Mutations in a minibinder against a bacterial methylated-DNA--protein-cysteine methyltransferase

Target sequence: MTAPSAKQTSKSREVVWQWFTKTAPLIRWDVIASPLGALYIALTDEGLCNLDFAVAEEHFLQHIDPMARTERDSKDTKKIAGQLEDYFAGKRTAFDLPLDLSRVTTFQYHVLRTTQTIPAGTMWTYGQVAKAIGKPKASRAVGQALGRNPVPIVVPCHRVVASNGQLGGYSGGGGVESKKLLLRLENAL

Starting binder sequence: MTAESVIRRAREILERLRRRLDEAVKEGDEDKMYEAGAEAIKKIKALQDEVEMSGQNLNEALDYLDRSLYEIYEVFMEKLEELRQ

Folding the sequences together gives this model.
Amino acid sequence: MTAPSAKQTSKSREVVWQWFTKTAPLIRWDVIASPLGALYIALTDEGLCNLDFAVAEEHFLQHIDPMARTERDSKDTKKIAGQLEDYFAGKRTAFDLPLDLSRVTTFQYHVLRTTQTIPAGTMWTYGQVAKAIGKPKASRAVGQALGRNPVPIVVPCHRVVASNGQLGGYSGGGGVESKKLLLRLENAL
Amino acid sequence: MTAESVIRRAREILERLRRRLDEAVKEGDEDKMYEAGAEAIKKIKALQDEVEMSGQNLNEALDYLDRSLYEIYEVFMEKLEELRQ
């Protein structure tokens, strides 16, 4: 039985530790009021990792990192909460927040980062997002990736719509009605 | 593709991981542990990409794949501790 080469071993250690540095974090979370109801937010040391609404608190906590230790904390979440409150008050349309997207797939990451560039008051089609990420035939896959957006509102998946003028689905709580509310707030409808 | 077939493929990856980790511990070969862990992580992530690119609504399978990545972490750290003792 032979040991792998030092060069091969170095690459394997890198792959393993790149994944493991993101596992079992301390996640701090809080809840704020919004026009969409109770809005749950969670962050790691890297940034905002989850945002959800129209869900029970228990559901929210079960669906963030299952290995994480969770702690309710209004102090570390204050900046995120403040920007969301300003957004719903019409005082801002873009967010200045670090995101932790370490758990999404490579494809989903590119979809979400591209979607982040869509300005308020503007709507793109799923096909436009697919084209922008260099996969012009992947509009269905884009829709599925946006449906699993862990941080809706901040990554504005509501700004992505079907080419036929229909809004399409929405992953956030309240479905299409929440999507309409967000678009109206942004003067896109 | 089906959620059942994706889950079966993930189980096969995890079973192979467990066998390779057990062999590495028995041999006292930490480098083999990292090879096995890296293989499993890469294969699960490739399967996640495959499922997402299909455009199909396979949420059950994606949930299983997410849990599989956490299982890789748990099993690897358990065996690493065992090997180092």

All structures and binding outcomes here came from a prediction model and were not measured.

The Y34F mutant outperformed the starting design in silico and became the current lead. In the binder's second helix, Tyr34 had rested against target Ser12, Arg13, Val16 and Trp17, hydrogen bonding to Trp17. Phenylalanine kept the packing without the bond, suggesting that this patch needed the ring but not its hydroxyl.

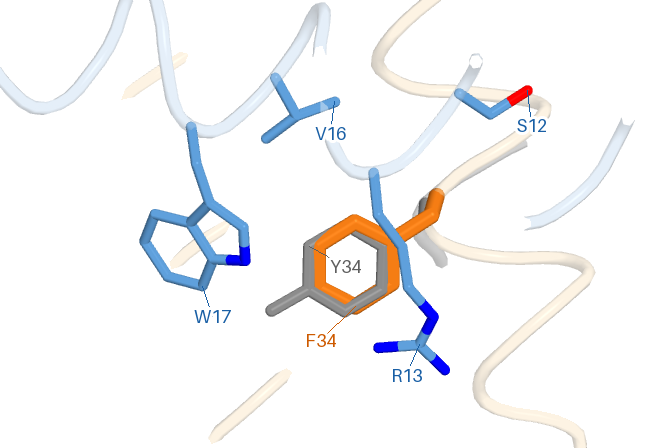
Y34F beside target Ser12, Arg13, Val16 and Trp17, with the old side chain gray, the new one orange and target residues blue. Each close-up shows one of several predicted models, with close polar atoms joined by dashes; the text follows the consensus of the predictions, so the two can differ.

E35D left predicted affinity essentially unchanged and was not kept. Glu35, also in helix 2, only grazed target Pro4, Thr9 and Ser12. The shorter aspartate formed a hydrogen bond to Ser12, perhaps worth little where water could compete.

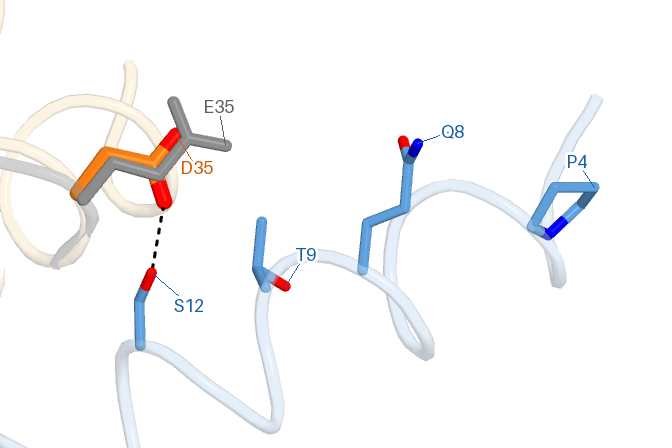
E35D with target Pro4, Gln8, Thr9 and Ser12.

With K45R, the modelled interface improved, and the mutation joined Y34F in the current lead. Like lysine, this helix 2 arginine lay against target Trp19, but it also hydrogen bonded to the backbone of target Val104, plausibly thanks to its longer reach. Binder Asp49 gained a hydrogen bond to target Thr106, and binder Asp66 a salt bridge to target Arg103.

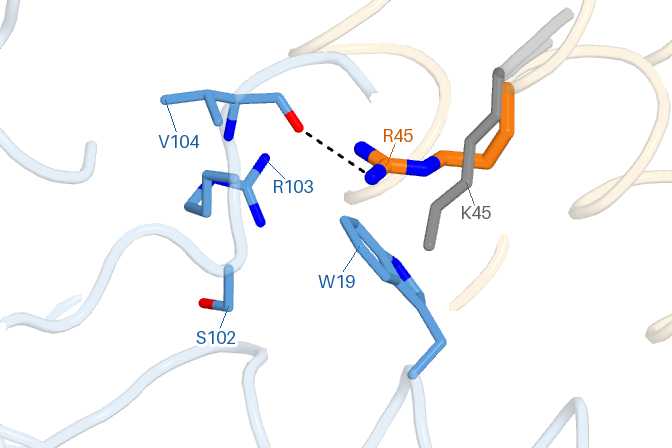
K45R with target Trp19, Ser102, Arg103 and Val104.

The E35F mutant performed on a par with the current lead in silico and was set aside. Glutamate had skimmed target Pro4 and Ser12, and phenylalanine merely brushed Ser12, apparently finding no surface to cover.

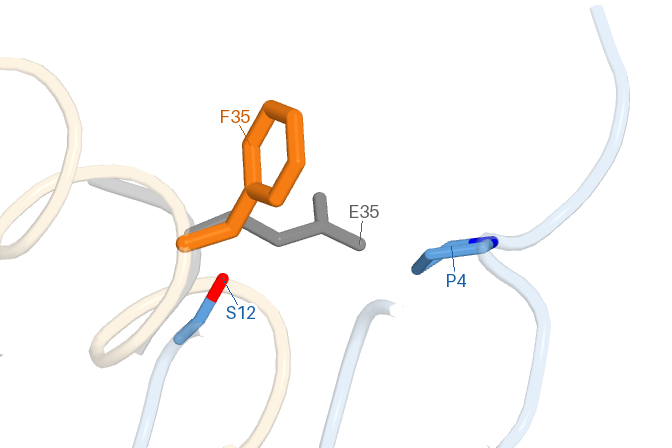
E35F with target Pro4 and Ser12.

Y70D, in helix 3, lowered predicted affinity. Tyr70 had contacted target Thr23, Asp65, Pro66, Met67 and Arg103, with hydrogen bonds to Asp65 and Arg103. Aspartate still touched Met67 and formed a salt bridge to Arg103, while binder Asp66 lost its own. Reduced packing and a negative charge near target Asp65 probably outweighed the new pairing.

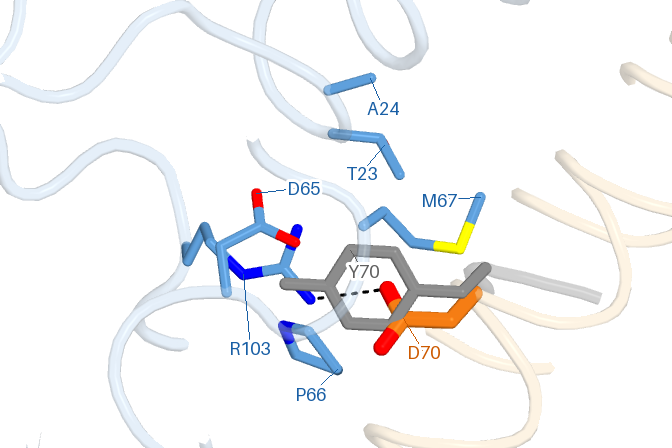
Y70D with target Thr23, Asp65, Pro66, Met67 and Arg103.

Y70W also underperformed the current lead in silico. Tryptophan retained only target Thr23 and Met67 as partners, the tyrosine's hydrogen bonds disappeared, and binder Asp66 again parted from target Arg103. An aromatic ring alone seemed insufficient at this partly polar site.

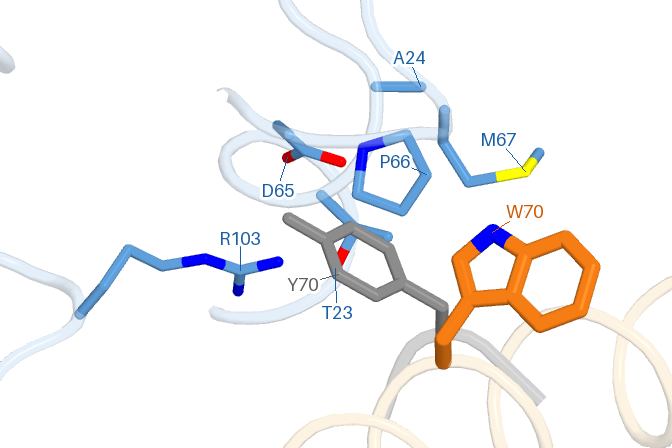
Y70W with target Thr23, Asp65, Pro66, Met67 and Arg103.

Predicted affinity fell steeply with F34V. Valine reached target Ser12 and Arg13 but not Val16 or Trp17, the hydrophobic part of the patch that phenylalanine had covered. Among other shifts, binder Arg45 came off target Trp19. The small, branched side chain was probably too short.

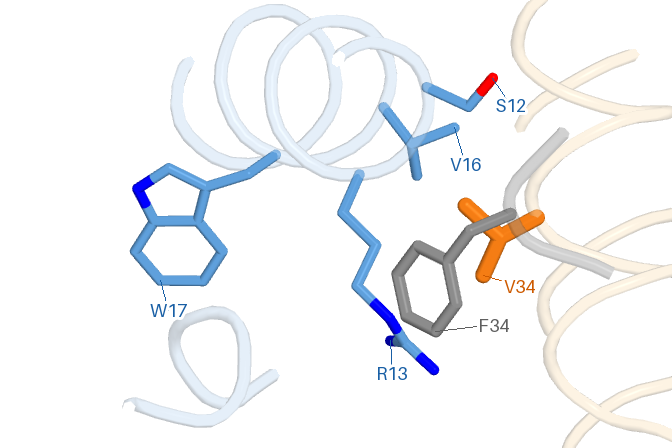
F34V with target Ser12, Arg13, Val16 and Trp17.

The F34T mutant likewise underperformed by a wide margin in silico. Threonine touched target Ser12 and Val16 but gave up Arg13 and Trp17, and binder Met77 lost Trp17 too. Neither small residue spanned the patch as tyrosine and phenylalanine had, pointing to a need for a broad ring.

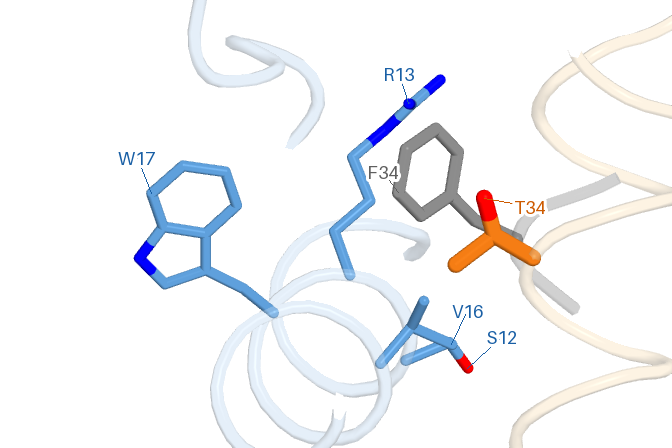
F34T with target Ser12, Arg13, Val16 and Trp17.

The modelled interface deteriorated with M53V, near the end of helix 2. Methionine had stretched across target Phe107 and Lys135, whereas valine met only Phe107, and binder Asp49 lost its hold on target Thr106. Length and flexibility appeared useful here.

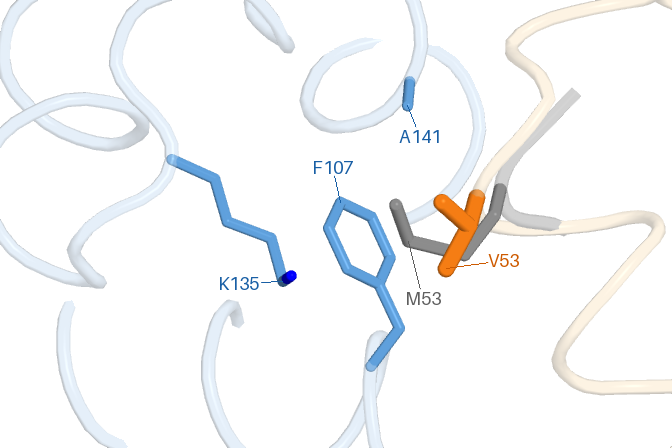
M53V with target Phe107, Lys135 and Ala141.

Y70M brought a large fall in predicted affinity. Like tryptophan, methionine kept only target Thr23 and Met67 and made neither of tyrosine's hydrogen bonds. Binder Asp66 separated from target Arg103, and binder Glu74 from target Met67. Together, the substitutions at position 70 suggested that the site favored a ring and a hydroxyl combined.

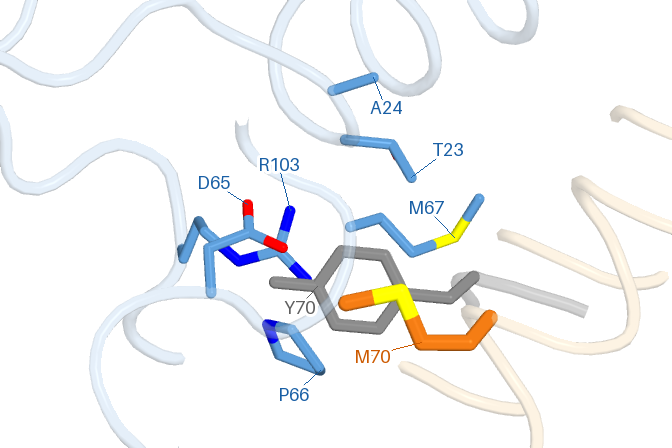
Y70M with target Thr23, Asp65, Pro66, Met67 and Arg103.

With F76M, in helix 3, the modelled interface deteriorated sharply. Methionine touched target Val16 and Phe20 just as phenylalanine had, so its own contacts did not explain the result. Binder Ile72 and Leu80 did lose target Phe20 and Trp17, respectively, hinting that the rigid ring supported the surrounding packing.

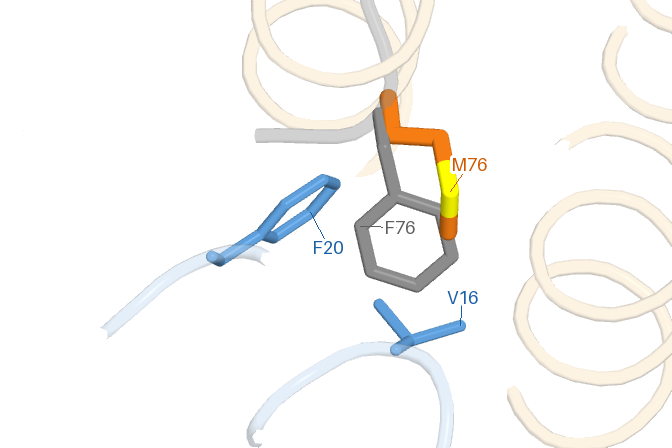
F76M with target Val16 and Phe20.

R45W fell far short of the current lead in silico. Arginine had combined contact with target Trp19 and a hydrogen bond to the Val104 backbone. The mutant could not be placed reliably on the target, so its contacts were unknown, though the bulky indole may not have fitted where slender lysine and arginine had.

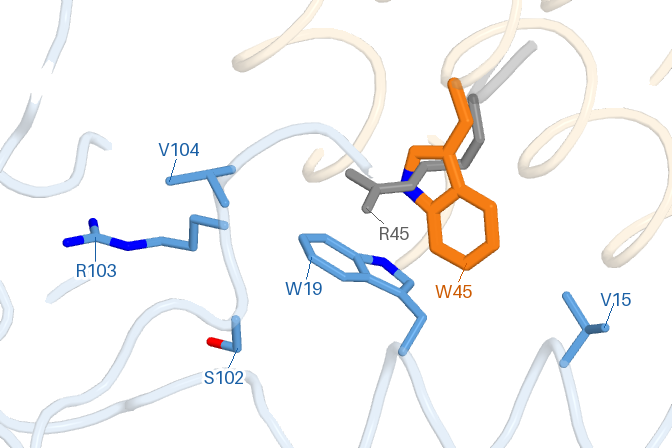
R45W with target Val15, Trp19, Ser102, Arg103 and Val104.

Predicted affinity rose with N57Y, which was carried forward alongside Y34F/K45R. In the loop between helices 2 and 3, Asn57 had hardly reached target Gln144. Tyrosine settled against target Gly143 and Gln144, with hydrogen bonds involving both its own backbone and that of Gln144. The backbones of binder Val51 and Glu52 also bonded to Gln144, and binder Ile41 gained target Phe20. These gains apparently outweighed the lost links from binder Asp49 and Asp66 to target Thr106 and Arg103.

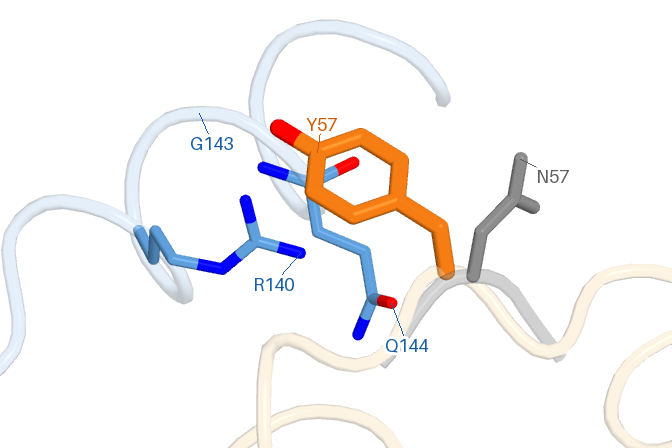
N57Y with target Arg140, Gly143 and Gln144.

The G37E mutant heavily underperformed the new lead in silico. Gly37, in helix 2, had made only glancing contact with target Val16, and the glutamate version gave no dependable binding arrangement. A charged side chain probably had neither room nor a partner beside that hydrophobic surface.

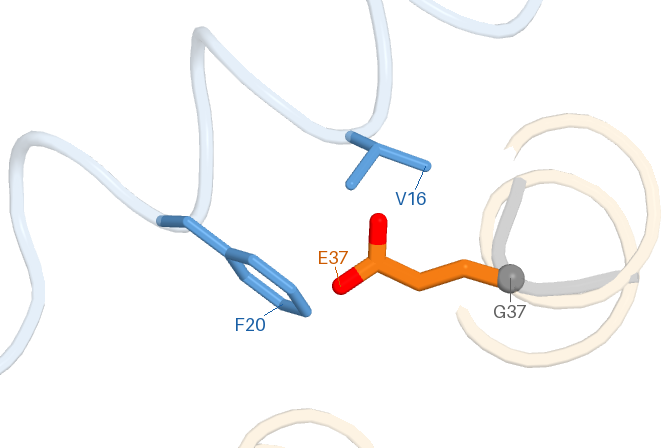
G37E laid onto the earlier design's pose, with target Val16 and Phe20.

A38E, one residue along, made the modelled interface deteriorate markedly. Glutamate preserved alanine's contacts with target Ser12 and Val15 and added a hydrogen bond to Ser12. However, binder Lys42 lost target Val15, and binder Val51 and Glu52 lost their bonds to target Gln144, although binder Gln56 gained one. The larger residue may have nudged the helix out of position.

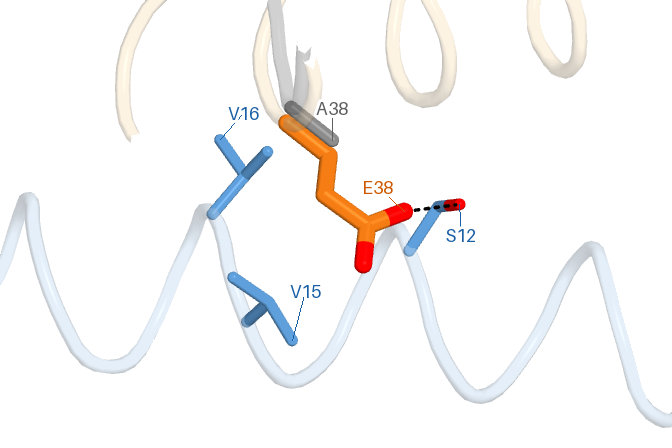
A38E with target Ser12, Val15 and Val16.

With E30D, early in helix 2, predicted affinity dropped sharply. Aspartate maintained the salt bridge to target Arg13 but no longer lay against that residue. Farther away, some polar contacts returned, while binder Ile41 lost target Phe20 and binder Val51 and Glu52 lost target Gln144. Holding the bridge with a shorter side chain may have shifted the binder.

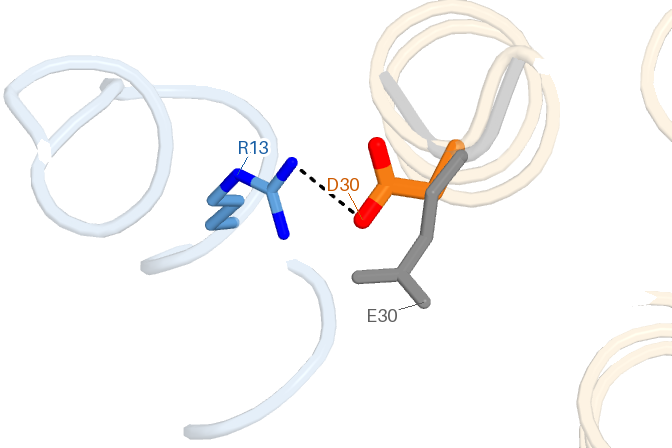
E30D with target Arg13.

L62Q, in helix 3, greatly underperformed the current lead in silico. Leucine and glutamine both leaned on target Arg148, so the local contacts offered little explanation. The same links to target Phe20 and Gln144 vanished as with E30D, while binder Gln56 bonded to Gln144. A polar amide may have suited the arginine's hydrocarbon stem less well.

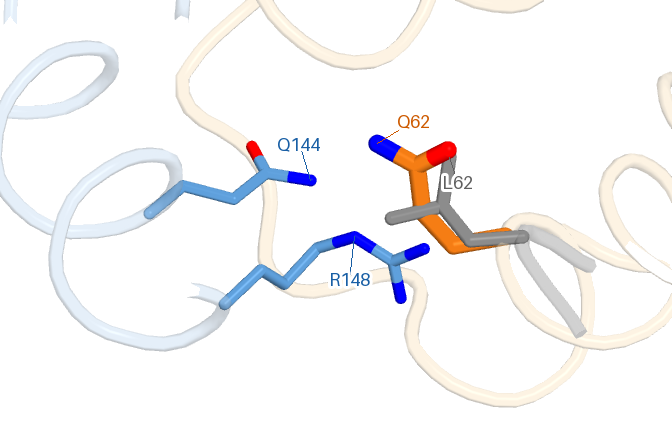
L62Q with target Gln144 and Arg148.

F76V caused a steep fall in predicted affinity. Valine made no lasting contact with the target, abandoning Val16 and Phe20, and binder Ile41, Arg45 and Asn59 each lost an interaction too. As with methionine, the result suggested that this hydrophobic surface preferred the full phenyl ring.

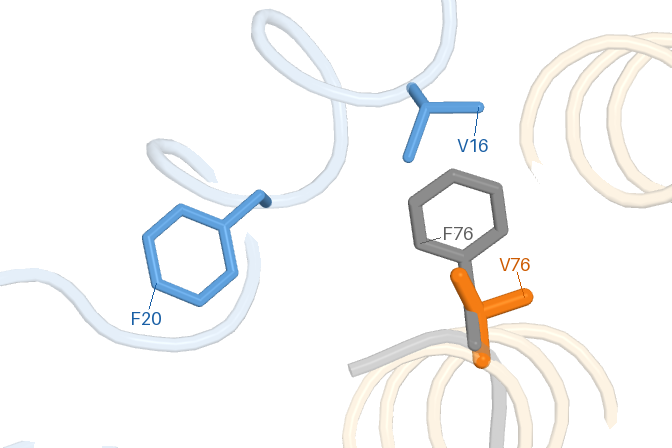
F76V with target Val16 and Phe20.

The best design was Y34F/K45R/N57Y, which far outperformed the starting binder in silico and had a confidently predicted interface.

Final binder sequence: MTAESVIRRAREILERLRRRLDEAVKEGDEDKMFEAGAEAIKKIRALQDEVEMSGQYLNEALDYLDRSLYEIYEVFMEKLEELRQ

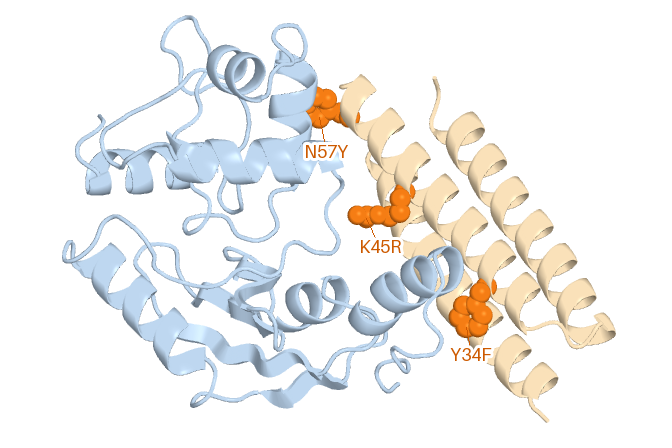
The final complex, with the target pale blue, the binder pale orange and the Y34F/K45R/N57Y side chains as orange spheres.

Overall, the predictions favored a hydrophobic face against the target helix bearing Val16, Trp19 and Phe20, with phenylalanines at binder positions 34 and 76 accompanied by Ile41, Leu69 and Tyr73. Around it they favored side chains that both pack and hydrogen bond: binder Arg45 between target Trp19 and the Arg103 and Val104 backbone, Tyr57 at target Gln144, and Tyr70 between target Arg103 and the loop from Asp65 to Met67. They also preferred the reach of binder Glu30 at target Arg13, flexible Met53 across target Phe107 and Lys135, and nonpolar Leu62 on target Arg148.

Binder position 35 was indifferent to the substitutions tried. The predictions disfavored glutamate in place of the binder's small Gly37 or Ala38, tryptophan at 45, shorter side chains at 30 and 53, glutamine at 62, loss of the ring at 34 or 76, and every tested replacement of Tyr70. An added hydrogen bond or salt bridge did not by itself raise predicted affinity when the surrounding fit suffered.